# Nanobody design against an SRPBCC family protein

The target is an SRPBCC family protein from Bacteroidota.

Target sequence: MEITSGWKDAPGKINDVFNFASDLNNMGILMPEQVINWKADTDTCSFTIKGMTNLSLRLDEIRPNRLIRLVPNGKSPFEFDLVMHFREIGEEQTQIKVELNAELNPMLAMMAKRPLQNLVNIIAEKLSYQKF

Starting nanobody (VHH), numbered sequentially along the chain: QLQLQESGPGLVKPSETLSLTCTVSGGSISNIFVYWGWIRQPPGKGLEWIGHIYYDGDTYYNPSLENRVTISVDTSKNQFSLKLSSVTAADTAVYYCARTAVFGMRIDHRGQGTLVTVSS

Backbone model:
Amino acid sequence: MEITSGWKDAPGKINDVFNFASDLNNMGILMPEQVINWKADTDTCSFTIKGMTNLSLRLDEIRPNRLIRLVPNGKSPFEFDLVMHFREIGEEQTQIKVELNAELNPMLAMMAKRPLQNLVNIIAEKLSYQKF
Amino acid sequence: QLQLQESGPGLVKPSETLSLTCTVSGGSISNIFVYWGWIRQPPGKGLEWIGHIYYDGDTYYNPSLENRVTISVDTSKNQFSLKLSSVTAADTAVYYCARTAVFGMRIDHRGQGTLVTVSS
Repeated sequence: MEITSGWKDAPGKINDVFNFASDLNNMGILMPEQVINWKADTDTCSFTIKGMTNLSLRLDEIRPNRLIRLVPNGKSPFEFDLVMHFREIGEEQTQIKVELNAELNPMLAMMAKRPLQNLVNIIAEKLSYQKF
Repeated sequence: QLQLQESGPGLVKPSETLSLTCTVSGGSISNIFVYWGWIRQPPGKGLEWIGHIYYDGDTYYNPSLENRVTISVDTSKNQFSLKLSSVTAADTAVYYCARTAVFGMRIDHRGQGTLVTVSS
């Protein structure tokens, strides 16, 4: 199942937008309010979904000014990746897209579609509002 | 501590509408990772799932009940509700409101339950 925010305008230089997003300490700022206890190092992060579970992600792929891919680092409720895409459409005119690809059974896919869509939309919206 | 509390009439006449409210305290109903739902247990029978609602109003109903069920949410009151129309004696049950974690499809909080009797 693929879920995407679609391309969003993130005004700024692509290097600034990408460097902000590639620092996993900054990623915590982009999360919904239910994500707490964010901790990160160079290539991993850990956090708590309030009232539910702890989760850790790791950088799986990074392409400068193009792509950041995060995957589960250890136990996860399902297999997924979280991918941020970047492109430059003009001078200081950057666009970003947040994508989540998940392997879900049909029942879980039906129930999780709206929550996961909201999650990717929140991340993309918050990244688009960052001042660089 | 998150708590769910059912409220509503314990007695409903046949053909009328059963109406219950669940009040959520100790946490916000506006949670992107959960669904708010209703389940029931008729006397001497197993649990039956009625339906769920996401805080934005999107609903999912048990197909066997969907033409009689309406679940609603009021985020300003931190409440969600159940209406079951055209009730019969078969709808007599203990009704529970519940929170379901999306990423496990499990109930992680449930109310104490309220008995609703359908009788003349």

All structures and binding effects here are computed, not measured.

## 1. Y35→R

The predicted outcome of Y35→R in CDR1 is a loss of binding. The tyrosine lies against target M111 and P115 and hydrogen-bonds to the M111 backbone. The arginine mutant cannot be placed reliably, perhaps because a long, charged side chain suits this nonpolar patch poorly. The starting design remains the template, the best design so far.

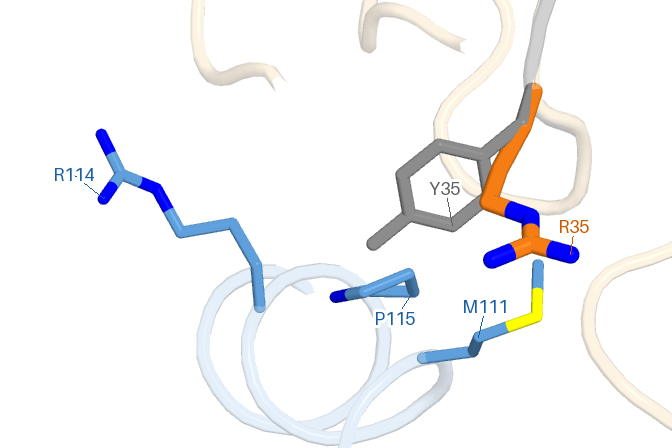
Y35→R laid onto the earlier design's pose, with the old side chain gray, the new one orange, and target M111, R114 and P115 blue. Throughout, dashed lines are the polar contacts of just the one model drawn; the description keeps to bonds found in a majority of the models.

## 2. F33→W + Y60→I

Together, F33→W + Y60→I push predicted binding neither up nor down. In CDR1, tryptophan keeps the contacts with target Q34, I49 and M52 but trades P32 and V35 for L119. In CDR2, isoleucine meets target M110 as tyrosine does. Both sites seem to accept other hydrophobic residues, although opposing effects could cancel. The template stays.

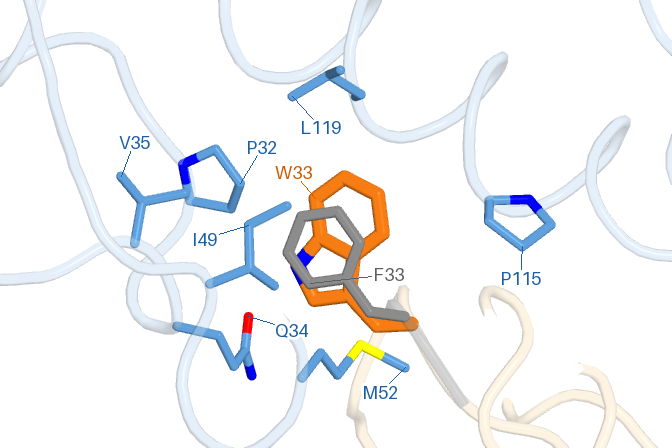
F33→W among target P32, Q34, I49, M52 and L119.

## 3. Y35→T

Y35→T gives what is predicted to be a better binder than the template. Threonine loses the backbone hydrogen bond and only grazes target M111 and P115. Elsewhere, binder F33 reaches target L119, binder Y55 hydrogen-bonds to target N118 and binder T100 meets target M111, though some other CDR3 packing is lost. The smaller residue may let its neighbors settle closer. This mutant becomes the template.

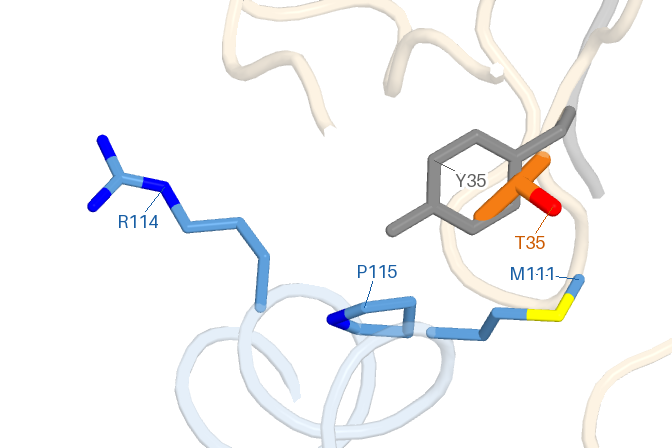
Y35→T beside target M111, R114 and P115.

## 4. Y54→L

Taken on its own, Y54→L in CDR2 appears to strongly disfavor modelled binding. Tyrosine rests on target R114, P115 and N118 and hydrogen-bonds to N118. Leucine offers neither a flat ring nor a hydroxyl to this helix, which may be why no dependable pose emerges. The template keeps Y54.

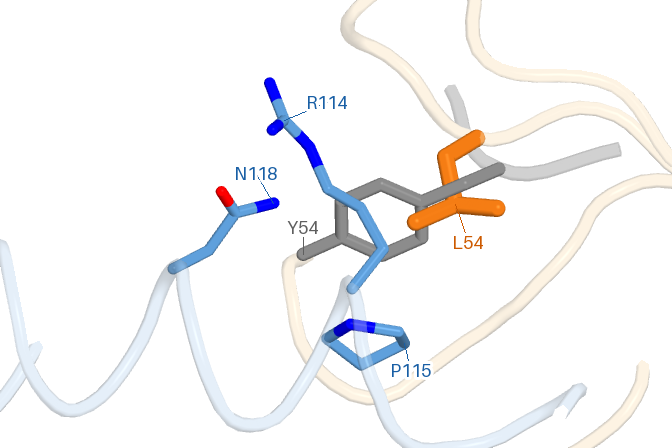
Y54→L beside target R114, P115 and N118.

## 5. N31→R

Carrying N31→R in CDR1, the binder is predicted to be greatly impaired relative to the template. Asparagine only brushes target Q34, and the mutant's placement is uncertain, so contacts do not explain the drop. Repulsion from nearby target K50 is one possibility. The change is dropped.

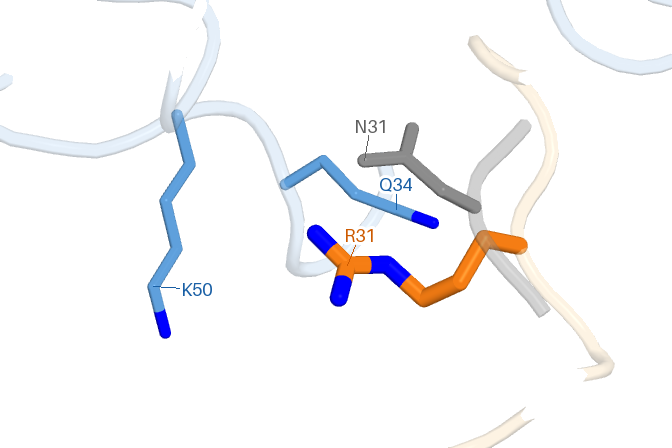
N31→R near target Q34 and K50.

## 6. N31→H

The model suggests that N31→H enhances recognition of the target. Where asparagine hardly reaches target Q34, histidine sits against Q34 and M52 and hydrogen-bonds to the K50 backbone. A compact polar ring seems able to supply packing and a hydrogen bond at once. H31 joins the template.

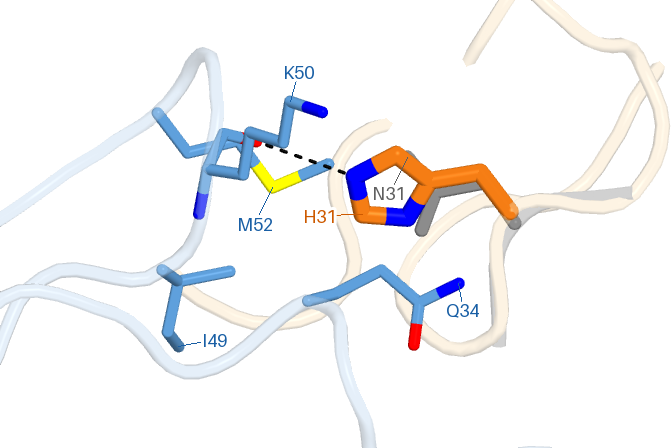
N31→H near target Q34, K50 and M52.

## 7. I32→L + D58→E

The computed outcome of I32→L + D58→E is a large loss of binding. In CDR1, leucine retains target P32 and Q34 and adds N118 and I122. In CDR2, glutamate adds a salt bridge to the existing contact with target R114. However, binder H31 leaves target M52, and binder Y55 loses its bond to target N118. These losses may outweigh the gains, but neither change can be blamed alone. Neither is kept.

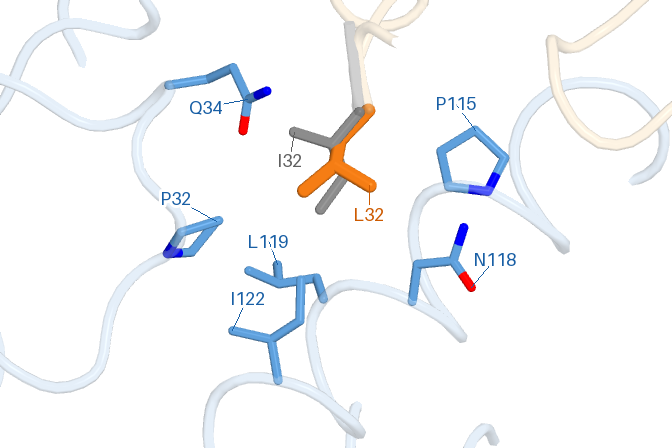
I32→L among target P32, Q34, N118 and I122.

## 8. G104→S + M105→A

Basically, G104→S + M105→A in CDR3 push predicted binding sharply upward. Glycine skims target P77, and serine skims T53 as well. Alanine exchanges methionine's packing against target L108 for light contact with P77, F78 and L108. Binder H52 also gains a hydrogen bond to the target M110 backbone. These modest shifts hardly explain so large a gain, though the pair may help the loop fit. Both enter the template.

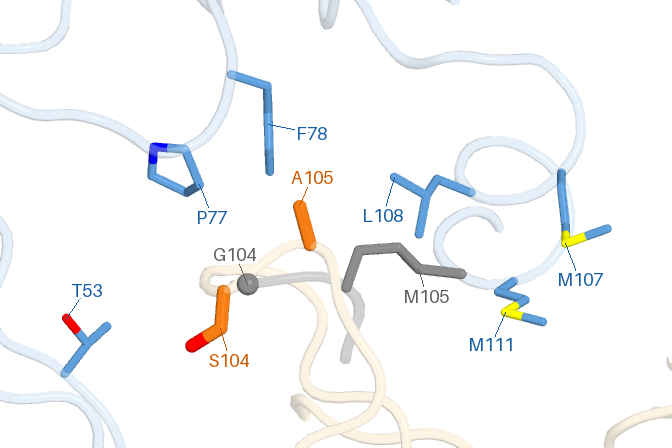
G104→S + M105→A near target T53, P77, F78 and L108.

## 9. F33→N

With F33→N, the mutant is expected to be a far poorer binder than the template. Phenylalanine occupies a mostly hydrophobic patch formed by target P32, Q34, V35, I49, M52 and L119. Asparagine yields no trustworthy pose and is probably too polar for these surroundings. The template is unchanged.

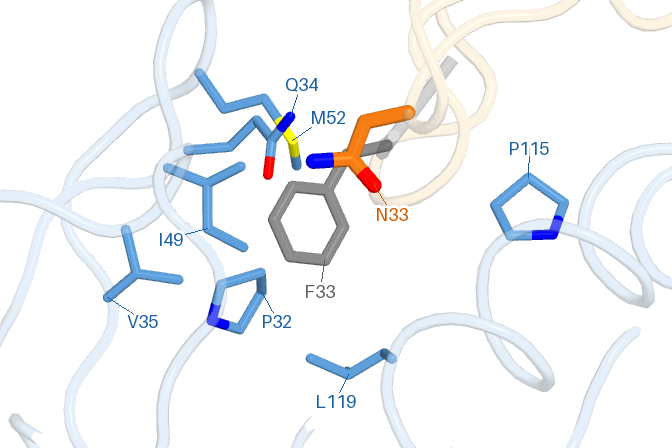
F33→N among target P32, V35, I49, M52 and L119.

## 10. Y54→F

By itself, Y54→F appears to disfavor binding in the model. The ring still covers target R114, P115 and N118, but the hydrogen bond to N118 goes with the hydroxyl, and binder Y55 loses its own bond to that residue. This suggests that the polar contacts matter beyond ring packing. Y54 stays.

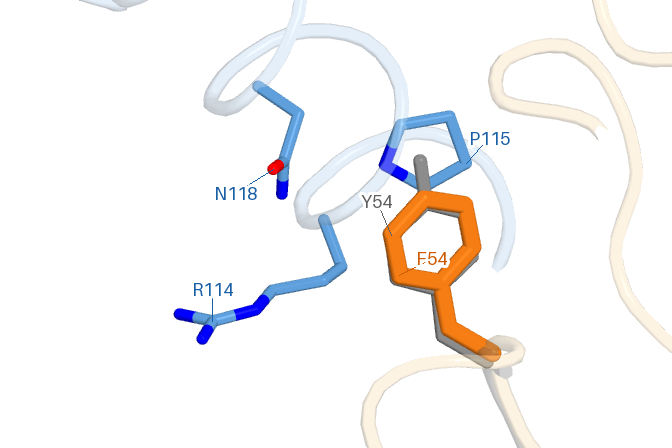
Y54→F beside target R114, P115 and N118.

## 11. H52→Y + Y54→F

Carrying H52→Y + Y54→F in CDR2, the binder is severely impaired in predicted binding relative to the template. Y52 preserves histidine's contacts with target M110 and M111 and adds a bond to the M111 backbone. F54 loses target P115 and the N118 hydrogen bond. Other contacts rearrange, with binder H31 and V34 both leaving target M52. Since Y54→F alone costs less, the bulkier Y52 probably adds to the harm in this pairing. Both changes are dropped.

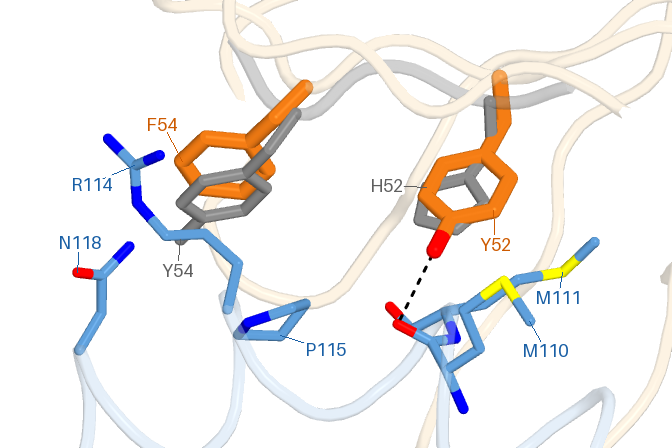
H52→Y + Y54→F along target M110, M111, R114, P115 and N118.

## 12. F33→L

Modelling suggests that F33→L improves recognition of the target. Of phenylalanine's broad patch, leucine retains only target I49 and L119. Binder R99 gains a hydrogen bond to the target G51 backbone, while binder H31 and V34 leave target M52 and binder H52 loses its backbone bond. The contacts do not clearly explain the gain, but a smaller residue that is still hydrophobic may fit more easily. The template takes L33.

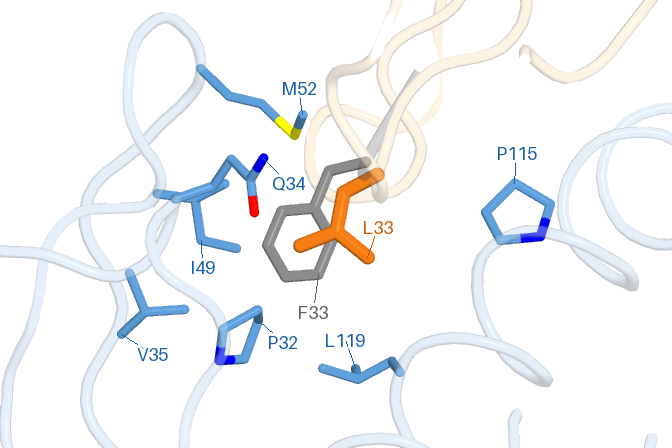
F33→L among target P32, Q34, I49, M52 and L119.

## 13. T35→Y

The expected outcome of T35→Y is a large loss of binding. Threonine now rests on target P115, and the restored tyrosine adds its former packing and backbone bond with M111. Meanwhile, binder framework residue W49 loses target M111, and binder Y55 loses its bond to target N118. As mutant 3 suggests, bulk here seems to come at the neighbors' expense. T35 stays.

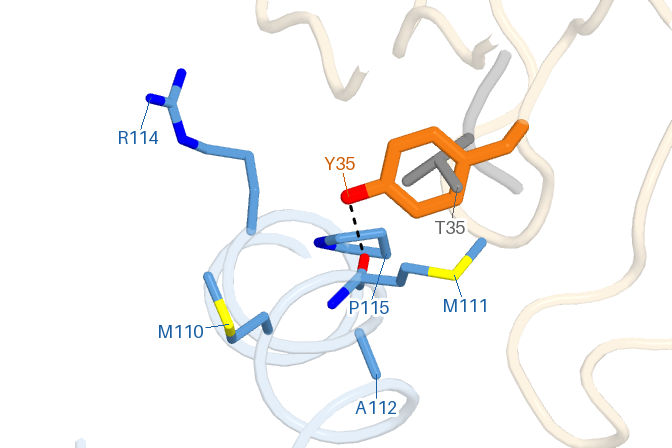
T35→Y beside target M111, R114 and P115.

## 14. I32→M

I32→M pushes computed binding downward. Isoleucine touches target P32 and Q34, and methionine extends to N118, L119 and I122 as well. Binder V34 gains target M52, while binder W49 loses target M107. The contacts give no clear reason for the decline, though the β-branched isoleucine may hold CDR1 in a more suitable shape. The template keeps I32.

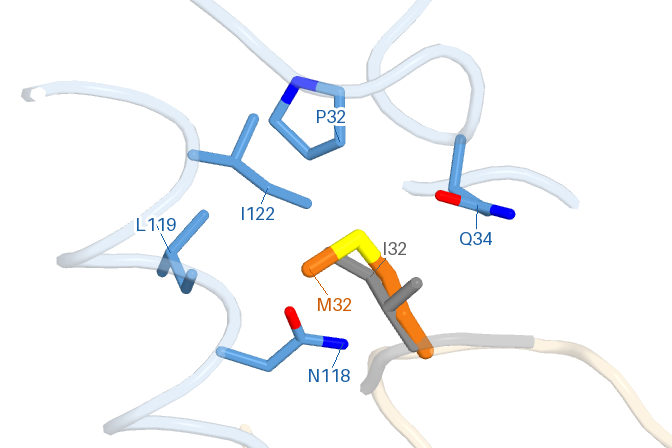
I32→M among target P32, Q34, N118, L119 and I122.

## 15. H31→L

H31→L makes a binder predicted to be poorer than the template. Leucine still meets target Q34, but its side chain cannot make histidine's hydrogen bond to the K50 backbone. New bonds from the backbones of binder I32 and L33 to target Q34 apparently fail to compensate. The change is not kept.

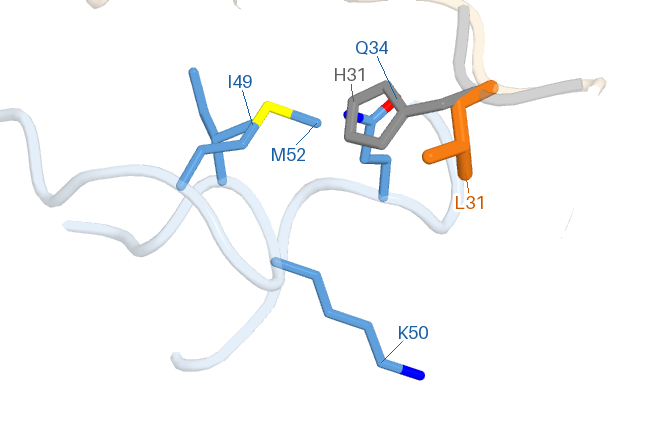
H31→L near target Q34, K50 and M52.

## 16. F103→L

Taken alone, F103→L in CDR3 appears to weigh heavily against predicted binding. Phenylalanine reaches into a hydrophobic pocket lined by target I49, L55, F78, F80, L116 and L119. Leucine contacts only I49 and L55 there, probably leaving much of the pocket unfilled. F103 stays.

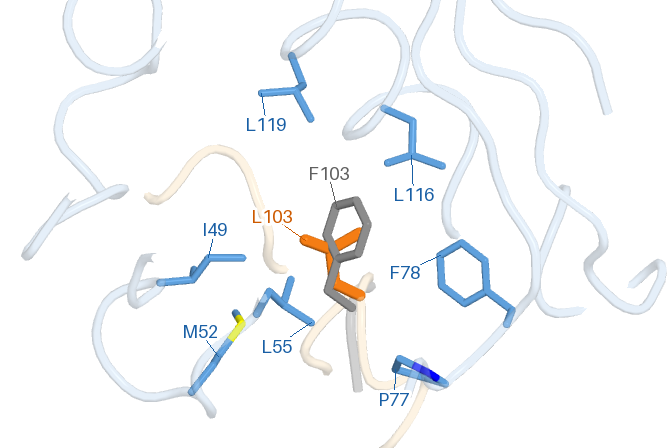
F103→L among target I49, L55, F78, L116 and L119.

## 17. H31→F

Carrying H31→F, the mutant is expected to bind less well than the template. Phenylalanine touches target K50 and M52 in addition to Q34 but lacks the K50 backbone bond, and binder I32 loses target Q34. Together with H31→L, this suggests that packing cannot replace histidine's hydrogen bond. H31 stays.

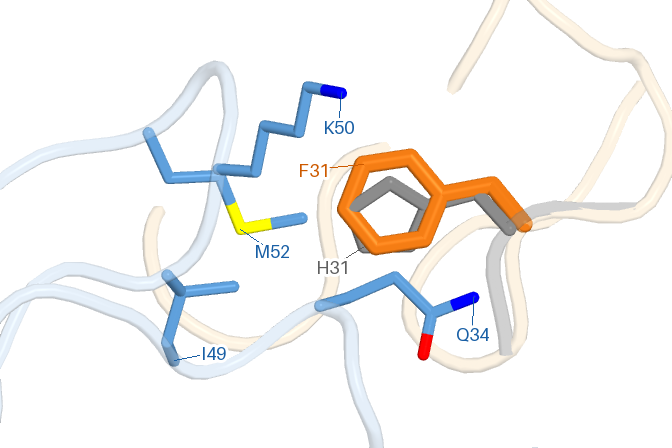
H31→F near target Q34, K50 and M52.

## 18. D58→T

The model suggests that D58→T has no real effect on recognition of the target. Aspartate and threonine both lie against target R114 without a salt bridge, so the charge seems dispensable here. The template keeps D58.

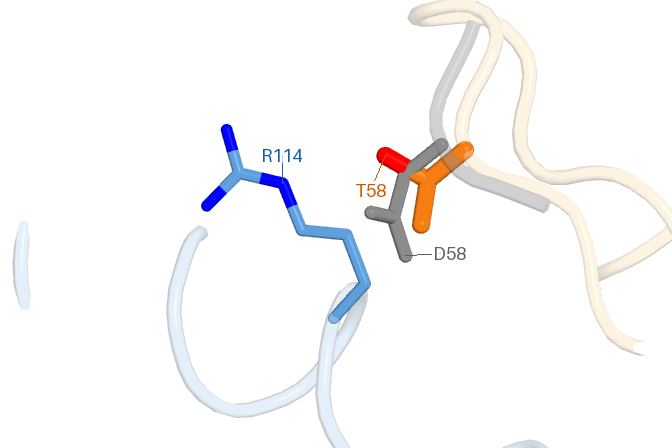
D58→T beside target R114.

## What the target wants from a binder

The best design carries N31→H + F33→L + Y35→T + G104→S + M105→A. It is predicted to bind far better than the start, and its interface is modelled with confidence.

Final sequence: QLQLQESGPGLVKPSETLSLTCTVSGGSISHILVTWGWIRQPPGKGLEWIGHIYYDGDTYYNPSLENRVTISVDTSKNQFSLKLSSVTAADTAVYYCARTAVFSARIDHRGQGTLVTVSS

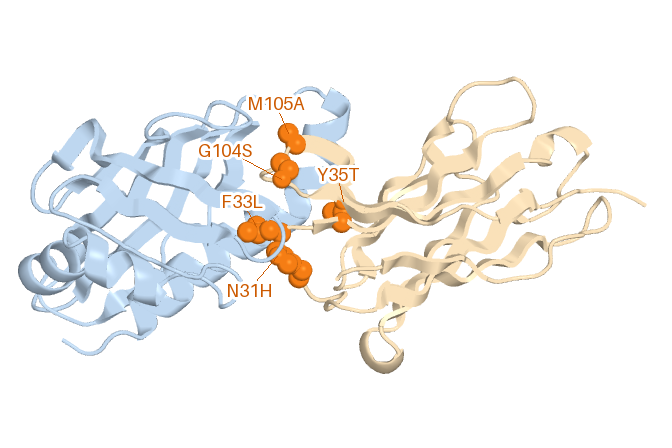
The whole final complex, with the target pale blue, the binder pale orange and the side chains that differ from the start as orange spheres.

The predictions favor an interface built around two aromatic binder residues. F103 fills the hydrophobic pocket between the target's strands and helix, and Y54 lies along that helix with its hydroxyl bonded to target N118. Binder Y55 bonds to the same asparagine, and every mutant that loses this bond fares worse. Binder D56 forms a salt bridge with target R114, though no mutant tests it.

In CDR1, the predictions prefer a hydrogen-bonding histidine at 31, isoleucine at 32, a medium-sized hydrophobic residue at 33 and a small residue such as threonine at 35. In CDR3, they favor S104 and A105 as a pair. Binder position 58, and possibly 60, looks more tolerant.

They argue against arginine or purely hydrophobic residues at binder position 31, methionine at 32, a small polar residue at 33, bulk at 35, and trimming either Y54 or F103. Extra contacts at a changed residue are a poor guide to predicted binding, because they often coincide with losses elsewhere in the interface.